Mutating a minibinder against an archaeal ACT domain-containing protein

The target is an ACT domain-containing protein from unclassified Candidatus Micrarchaeota; the sequence may represent just one domain of it.

Target: MKELHVIAANQPGVLAGISDALYAENVNIESIVAESMGDNGVIRLLTRDAVKARKALEGLGYKVMDSDILVLGLADKPGELARISHLLGENGVNIENVYLLSKEQNTTFLAMRVSDYNHARKLLVREVRD

Starting 90-residue minibinder: DDNKSFAEFLLELREAAEDLAASDASDNRQFNRRLRDALLAAWRLHQFVRRHPEESGYSPDASARVEAIKVGGRVRVRVYLGGELLFDIS

Modelled complex:
Amino acid sequence: MKELHVIAANQPGVLAGISDALYAENVNIESIVAESMGDNGVIRLLTRDAVKARKALEGLGYKVMDSDILVLGLADKPGELARISHLLGENGVNIENVYLLSKEQNTTFLAMRVSDYNHARKLLVREVRD
Amino acid sequence: DDNKSFAEFLLELREAAEDLAASDASDNRQFNRRLRDALLAAWRLHQFVRRHPEESGYSPDASARVEAIKVGGRVRVRVYLGGELLFDIS
């Protein structure tokens, strides 16, 4: 799972046009933030289809930056995210973004962008769900 | 439209956001099509605010932001104008 970032000129319908390209490639969108601000548009995309998404966006001429995303399964009890956050912080790993993917009977599934993906994976070997 | 009010643009954005939030999370085509409609409505509201700040009461620099997330097979949509949360739909 990847997080993609795009900055685009805020032309008439440019963000809608990006969405059309993602539609044409049948891209899975788990989460999107799209913001129009003056003469610029910004998109942040969480997807399982990073190859298709990158191809669609680069085919329109945009520069795409991507980040690896941890998929974590936590016990569904109070304080588990706080415990993970403390463990990462003590080891010099910053949490940059967190997404709730689902809650199942005893497990909460999260997607998380961190400052050091490989280090966080080693610290969270029990929680990682790939 | 030249004759639409701020309230009419806001209603259109709300309706598009509600349609997106009602989408089937497993149907990427439906979700992506409704996302397009919501982004277009948000851009139109943003342009109205830039052109007519006195009518909306927002700064002409106010951003329009659409957030959509699939959680547990459901879609949640949040819409912001000028950093203010306008709609939170699930």
């Amino acid at each position: 799972m990847k997080e993609l970032h795009v900055i685009a000129a805020n032309q008439p319908g440019v963000l809608a046009g990006i969405s059309d390209a993602l539609y044409a490639e049948n891209v899975n969108i788990e989460s999107i933030v799209a913001e129009s601000m003056g003469d610029n548009g910004v998109i942040r995309l969480l997807t399982r289809d990073a190859v298709k998404a990158r191809k669609a966006l680069e085919g329109l001429g945009y520069k795409v930056m991507d980040s690896d995303i941890l998929v974590l399964g936590l016990a569904d009890k109070p304080g588990e995210l706080a415990r993970i956050s403390h463990l990462l912080g003590e080891n010099g790993v910053n949490i940059e973004n967190v997404y709730l993917l689902s809650k199942e009977q005893n497990t909460t599934f999260l997607a998380m962008r961190v400052s050091d993906y490989n280090h966080a994976r080693k610290l969270l070997v029990r929680e990682v769900r790939d | 439209d030249d004759n639409k009010s701020f309230a009419e643009f806001l209603l259109e954005l709300r309706e598009a956001a509600e349609d997106l939030a009602a989408s089937d999370a497993s149907d990427n085509r439906q979700f992506n099509r409704r996302l397009r409609d919501a982004l277009l409505a948000a851009w139109r509201l943003h342009q109205f605010v830039r052109r007519h700040p006195e009518e909306s009461g927002y700064s002409p620099d106010a951003s329009a932001r659409v957030e959509a997330i699939k959680v547990g097979g459901r879609v949640r949509v949040r819409v912001y104008l000028g950093g203010e949360l306008l709609f939170d739909i699930s």

The site spans a target helix bearing Ser19, Asp20 and Tyr23, and a neighbouring strand running from Glu30 to Met37. The binder lays its second helix across this surface and pairs its first strand with the target's. All structures and binding effects here are computed, not measured. Each mutant is built on and compared with the baseline, the best design so far. Mutations are always in the binder.

1. The mutant has leucine in place of Arg36, isoleucine in place of Trp43 and glutamine in place of His46. These helix residues respectively form a salt bridge with target Asp20, rest on target Pro12, and lie against target Ser36 and Met37. Predicted affinity is far lower. Leu36 and Ile43 still find packing partners, but Gln46 only grazes the target. Lost ring packing at 46 may contribute, alongside the other changes.

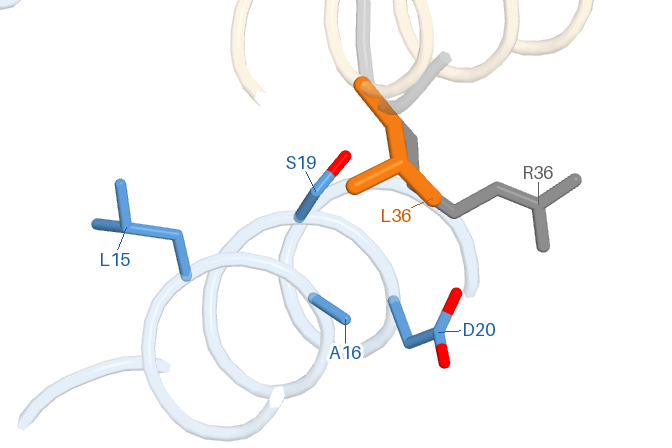
Leucine in place of Arg36 near target Leu15, Ala16, Ser19 and Asp20, with the old side chain gray, the new one orange and target residues blue. In every panel, a dashed line is a polar contact in that particular model; a bond that most other predictions lack is treated as absent in the text.

2. Lysine goes in place of Arg29, lysine in place of Leu35 and isoleucine in place of Val66. Arg29 hydrogen-bonds to target Tyr23, Leu35 contacts target Ile32, and Val66 pairs its backbone with target Ala34. The mutant scores far below the baseline, and no reliable bound arrangement emerges. A charge at 35, facing a hydrophobic partner, is one plausible cause.

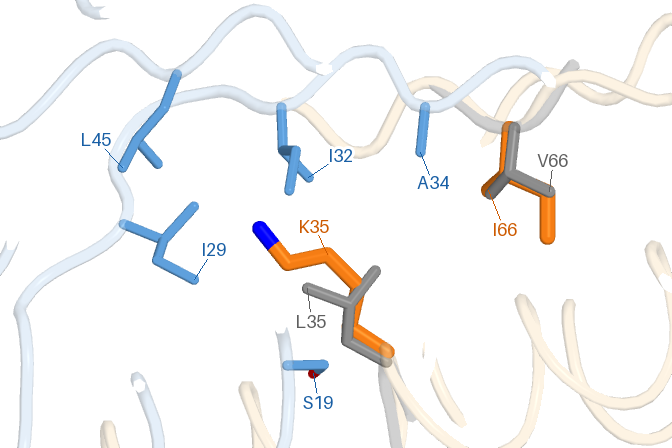
Lysine in place of Leu35 and isoleucine in place of Val66, overlaid on the earlier pose near target Ile29, Ile32 and Ala34.

3. The mutation is leucine in place of Ala64, a strand residue whose backbone hydrogen-bonds to that of target Ser36. Predicted affinity is about the same. Leu64 keeps the bond and adds no packing, as might be expected where the contact runs through the main chain. The baseline stands.

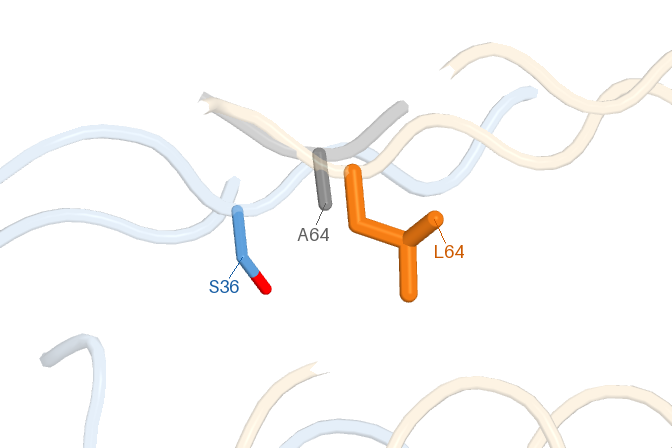
Leucine in place of Ala64, beside target Ser36.

4. This mutant carries isoleucine in place of Phe31, alanine in place of Ser63 and lysine in place of Ala68. Phe31 rests on target Ile29, Ser63 hydrogen-bonds to target Glu35, and Ala68 pairs with the backbone of target Ile32. Predicted affinity falls far lower. The placement is too uncertain to read contacts from; losing the aromatic ring or crowding the paired strands could be responsible.

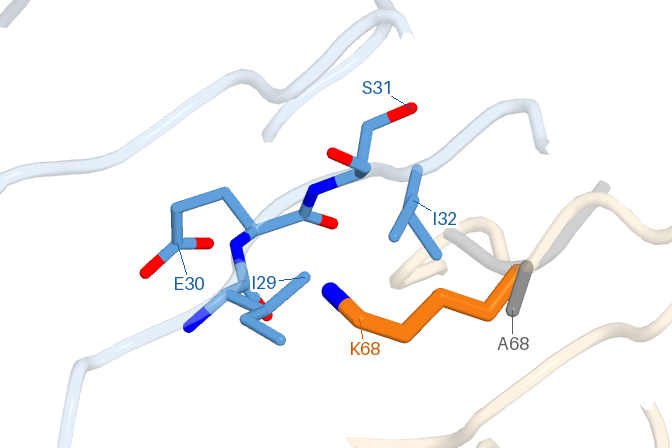
Lysine in place of Ala68, overlaid on the earlier pose near target Ile29, Glu30, Ser31 and Ile32.

5. Leucine goes in place of binder Val71, a loop residue touching target Leu100. The mutant scores above the baseline. Leu71 now nestles against the target's Val71, Leu101 and Phe109, and binder Ile69 also reaches Leu101, although binder Gly72 loses its backbone bond to that residue. The longer branched side chain probably fills this hydrophobic patch better. This becomes the baseline.

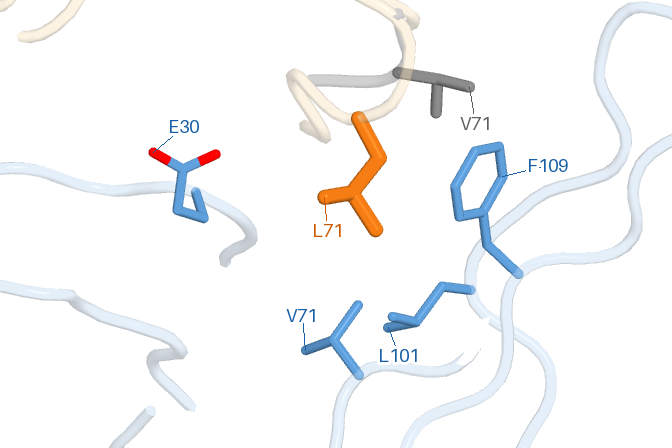
Leucine in place of binder Val71, with the old binder overlaid on the new pose, near target Glu30, Val71, Leu101 and Phe109.

6. The mutations are lysine in place of Arg36, arginine in place of Lys70 and glutamine in place of Gly72. Arg36 bridges to target Asp20, Lys70 bonds to the backbones of target Ile29 and Glu30, and Gly72 brushes target Phe109. The mutant scores level with the baseline and is set aside. Both charge-preserving swaps keep those polar contacts, which may explain the tolerance. Gln72 leans on Phe109 without a net gain.

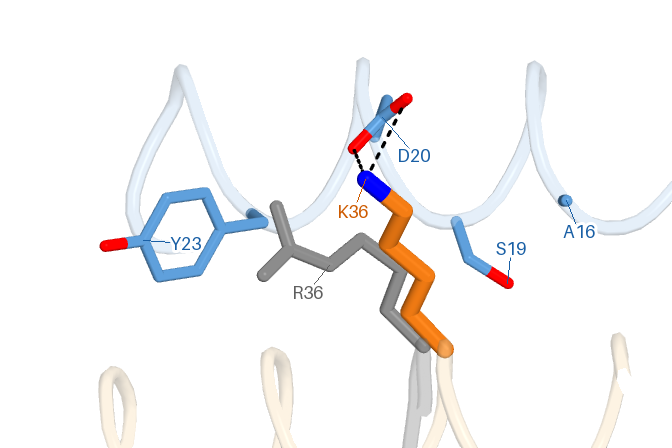
Lysine in place of Arg36, near target Ala16, Ser19, Asp20 and Tyr23.

7. Methionine goes in place of Phe31, the helix residue lying against target Ile29. Predicted affinity is lower. Met31 still touches Ile29, but binder Lys70 loses its hydrogen bond there, and binder Ile69 and Leu71 lose target Leu101 and Phe109, respectively. The broad, rigid ring may brace this end of the interface better than a flexible chain does.

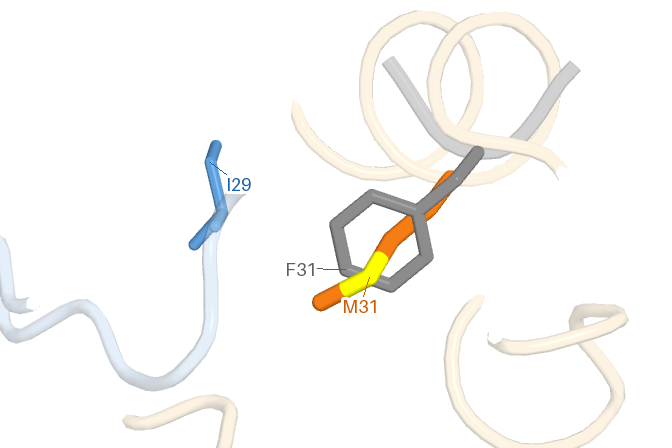
Methionine in place of Phe31, beside target Ile29.

8. Here methionine is in place of Leu71, which sits among target Val71, Leu101 and Phe109. The mutant scores below the baseline. Met71 leaves that patch for target Leu100, the partner of the original valine. Hydrophobicity alone seems insufficient, and leucine's shape probably matters.

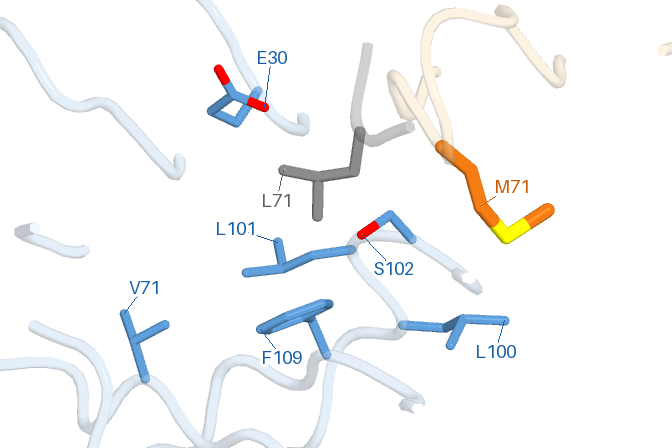
Methionine in place of Leu71, near target Val71, Leu100, Leu101 and Phe109.

9. The mutant has valine in place of Leu35, glutamate in place of Lys70 and lysine in place of Arg76. Leu35 contacts target Ile32, Lys70 bonds to target Ile29 and Glu30, and Arg76 skims target Ser102 and Lys103. Predicted affinity is much lower. Val35 still reaches Ile32 and Lys76 stays peripheral, but Glu70 loses the Ile29 bond and puts negative charge beside Glu30. Repulsion is a likely contributor, perhaps with thinner packing at 35.

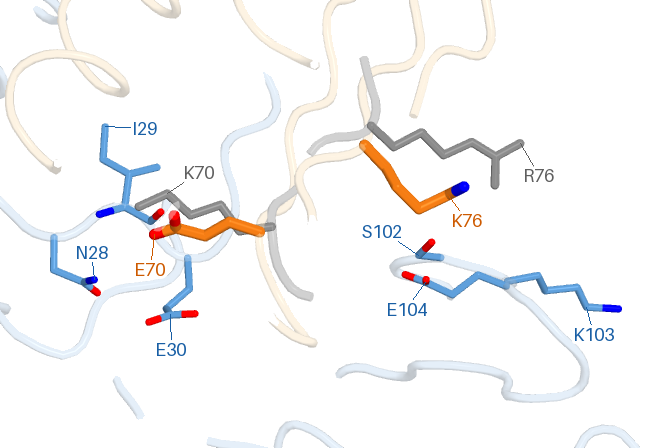
Glutamate in place of Lys70 and lysine in place of Arg76, near target Ile29, Glu30, Ser102 and Lys103.

10. Along the first strand, lysine goes in place of Arg65, glutamine in place of Ala68 and valine in place of Ile69. Arg65 lies over target Val33 and Glu35, Ala68 pairs with target Ile32, and Ile69 touches target Ser31, Leu101 and Ser102. The result scores below the baseline. Lys65 keeps its partners and Gln68 adds contacts, but Val69 retains only Leu101, and binder Asn32 loses its bond to target Leu22. Less reach at 69 or extra bulk at 68 may be the cost.

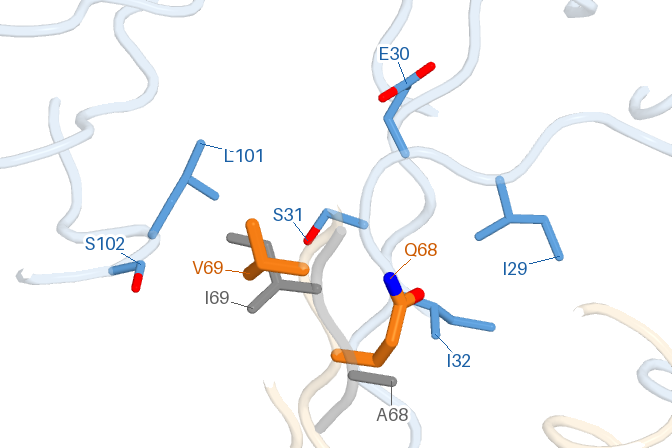
Valine in place of Ile69 and glutamine in place of Ala68, near target Ser31, Ile32, Leu101 and Ser102.

11. This mutant has arginine in place of His46, isoleucine in place of Ala64 and aspartate in place of Gly72. His46 rests on target Ser36 and Met37, Ala64 pairs with Ser36, and Gly72 is just within reach of target Phe109. Predicted affinity comes out lower. Ile64 keeps the pairing and Asp72 makes no lasting contact. Arg46 gives up its packing and bonds to the backbone of target Gly38, which binder Arg50 releases. Losing the ring at 46 may matter, though it is not tested alone.

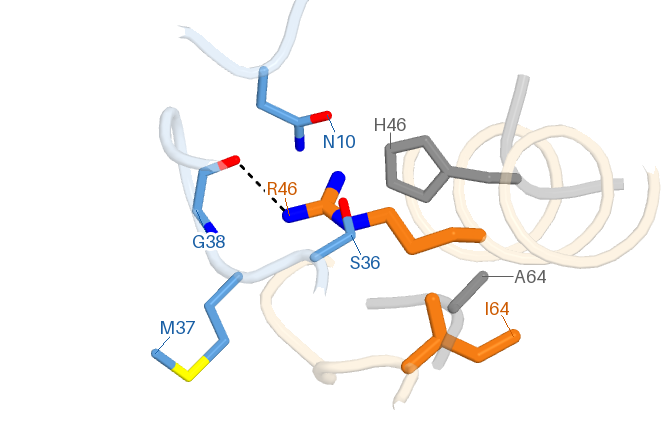
Arginine in place of His46 and isoleucine in place of Ala64, near target Ser36, Met37 and Gly38.

12. Lysine goes in place of Ala64, the backbone partner of target Ser36. Predicted affinity is essentially unchanged, and the baseline stays. Lys64 keeps the pairing and adds a hydrogen bond to Ser36, while binder Ser63 loses its bond to target Glu35. These changes may cancel.

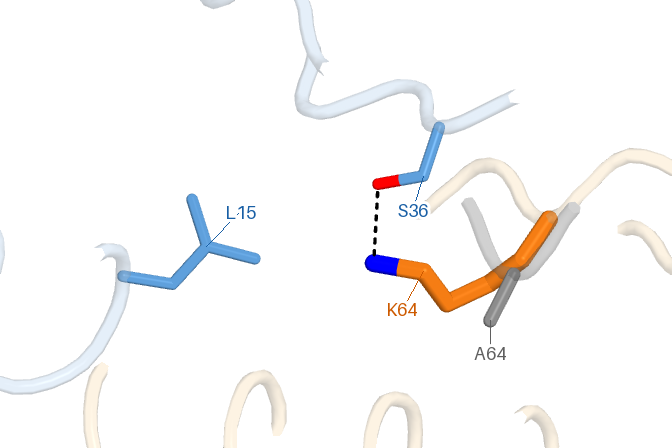
Lysine in place of Ala64, near target Leu15 and Ser36.

13. The mutations are arginine in place of Asn32, glutamine in place of Leu39 and alanine in place of Arg76. Asn32 hydrogen-bonds to the backbones of target Leu22 and Val27, Leu39 contacts target Leu15 and Ala34, and Arg76 hardly meets the target. This mutant scores far below the baseline. Arg32 lies against target Leu22 and Tyr23 without those bonds, Gln39 loses Leu15, and Ala76 has no stable contact. Both the short amide's backbone grip and the leucine's hydrophobic packing are plausible losses.

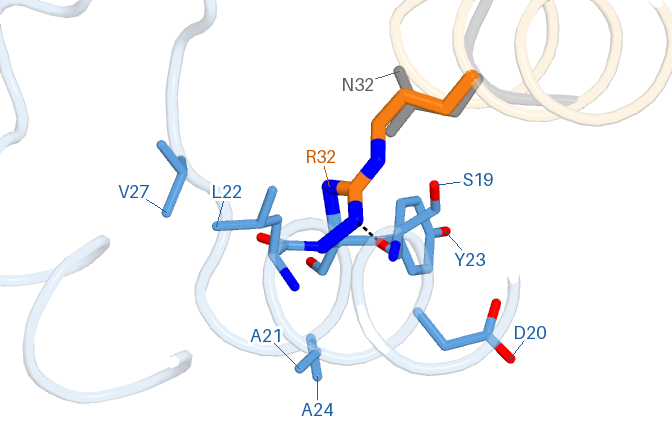
Arginine in place of Asn32, with the old binder overlaid on the new pose, near target Leu22, Tyr23 and Val27.

14. Glutamine goes in place of Arg33, proline in place of Arg36 and lysine in place of Arg78. Arg33 leans on target Tyr23, Arg36 bridges to target Asp20, and Arg78 grazes target Leu101. Predicted affinity holds about steady, leaving the baseline as it is. Gln33 keeps Tyr23, Lys78 drifts clear, and Pro36 sits against target Ala16, Ser19 and Asp20. The salt bridge appears dispensable, though new bonds from binder Asn28 to target Asn26 and Val27 may compensate.

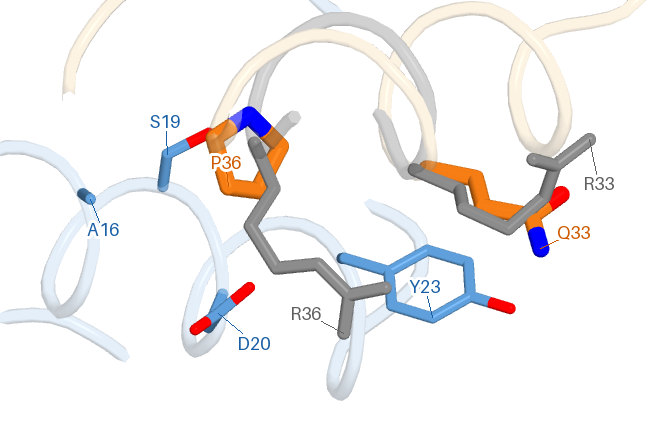
Proline in place of Arg36 and glutamine in place of Arg33, near target Ala16, Ser19, Asp20 and Tyr23.

15. The mutant carries leucine in place of Phe9, asparagine in place of Trp43 and isoleucine in place of Ala64. Phe9, in the first helix, has no persistent target contact; Trp43 rests on target Pro12, and Ala64 pairs with target Ser36. Predicted affinity is higher. Leu9 stays away from the target, Asn43 only brushes target Gly13, and Ile64 keeps the pairing. Binder Arg36 trades its salt bridge for contact with target Tyr23, and binder Leu39 gains target Ser19. The helix may sit differently, but the contacts do not clearly explain the gain or single out a mutation. All three enter the baseline.

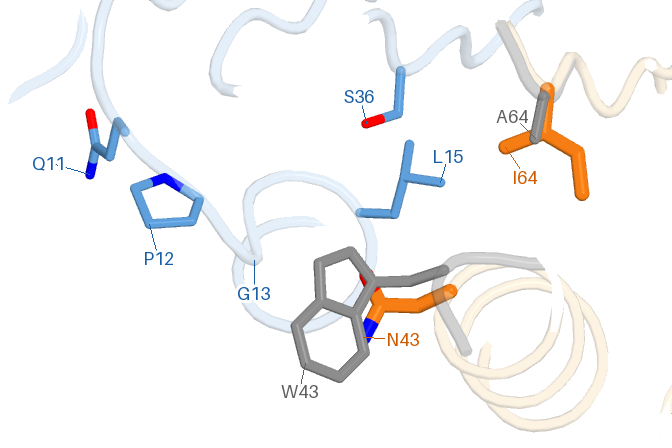
Asparagine in place of Trp43 and isoleucine in place of Ala64, near target Pro12, Gly13 and Ser36.

16. Tyrosine goes in place of Val66, whose backbone pairs with target Ala34. The mutant scores below the baseline. The pairing survives and new salt bridges form, but binder Leu39, His46 and Arg50 lose contacts with target Ser19, Met37 and Gly38, respectively. The bulky ring may nudge the binder's helix out of position.

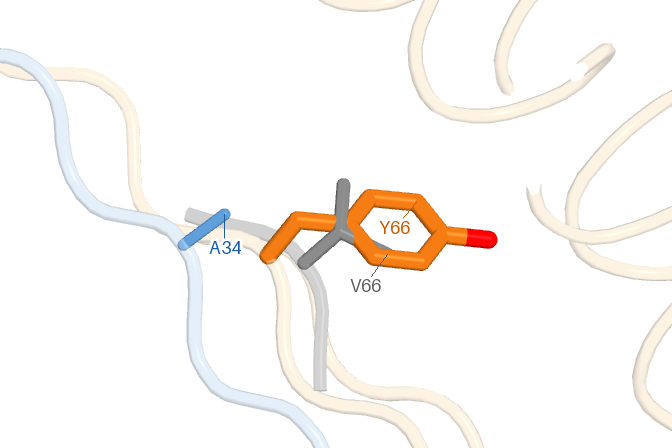
Tyrosine in place of Val66, beside target Ala34.

17. The mutation is asparagine in place of Arg50, which bonds to the backbone of target Gly38 and forms a salt bridge with target Asp39. The mutant scores on a par with the baseline and is not kept. Asn50 has no lasting target contact, and binder Ser63 lets go of target Glu35. These polar contacts at the rim probably add little, since water competes for them.

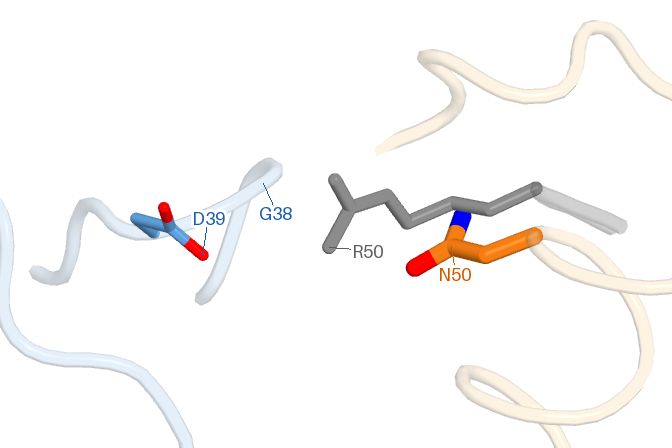
Asparagine in place of Arg50, near target Gly38 and Asp39.

18. This mutant has phenylalanine in place of His46, histidine in place of Ile69 and isoleucine in place of Leu71. His46 touches target Ser36 and Met37; Ile69 touches target Ser31, Leu101 and Ser102; Leu71 touches target Val71, Leu101 and Phe109. Predicted affinity is little changed, so the baseline remains. Phe46 extends its packing to target Gly38, His69 hydrogen-bonds to Ser31, and Ile71 keeps only Leu101. Gains and losses may offset each other.

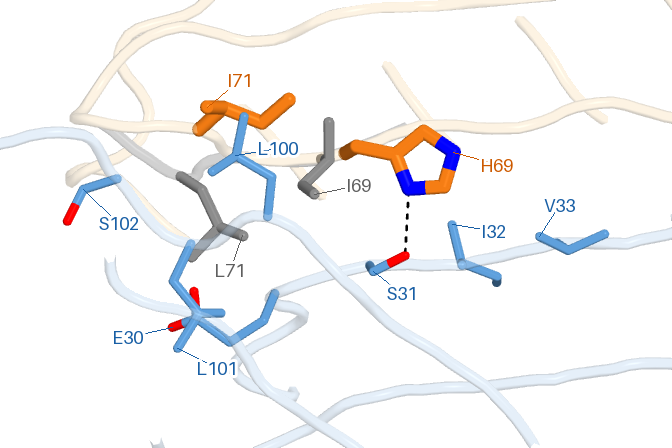
Isoleucine in place of Leu71 and histidine in place of Ile69, near target Ser31, Leu101 and Ser102.

The best design is mutant 15, with leucine in place of Phe9, asparagine in place of Trp43, isoleucine in place of Ala64 and leucine in place of Val71. Its predicted affinity is higher than the starting design's, and its interface is modelled with confidence.

Final sequence: DDNKSFAELLLELREAAEDLAASDASDNRQFNRRLRDALLAANRLHQFVRRHPEESGYSPDASIRVEAIKLGGRVRVRVYLGGELLFDIS

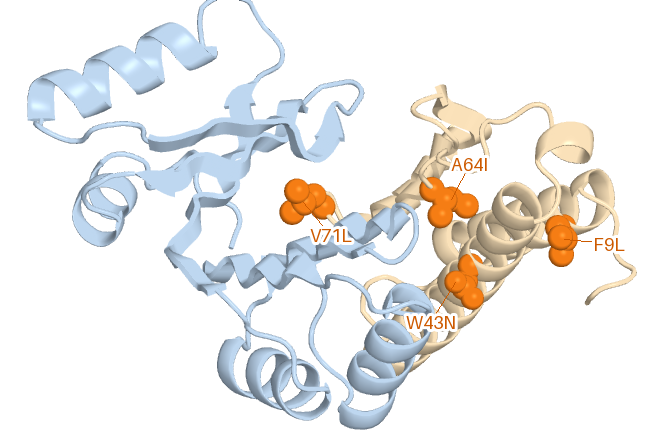
The final complex, with the target pale blue, the binder pale orange and side chains that differ from the start as orange spheres.

The predictions favor a binder that pairs its backbone with target Glu30, Ile32, Ala34 and Ser36 and packs closely on either side. The clearest side-chain preferences, each tested singly, are leucine at binder position 71, against target Val71, Leu101 and Phe109, and phenylalanine at 31, against target Ile29. Methionine at either position lowers predicted affinity, as does tyrosine in place of Val66.

Evidence from combined mutations is less certain. It favors Asn32 for bonding to the backbones of target Leu22 and Val27, leucines at 35 and 39 against target Ile32 and Leu15, a ring at 46 over target Ser36 and Met37, a small residue at 68, and lysine or arginine at 70. Position 64 accepts varied side chains, and the salt bridges to target Asp20 and Asp39 appear optional. The predictions argue against polar side chains on the binder helix's hydrophobic contacts, extra bulk at 66 or 68, and negative charge beside target Glu30.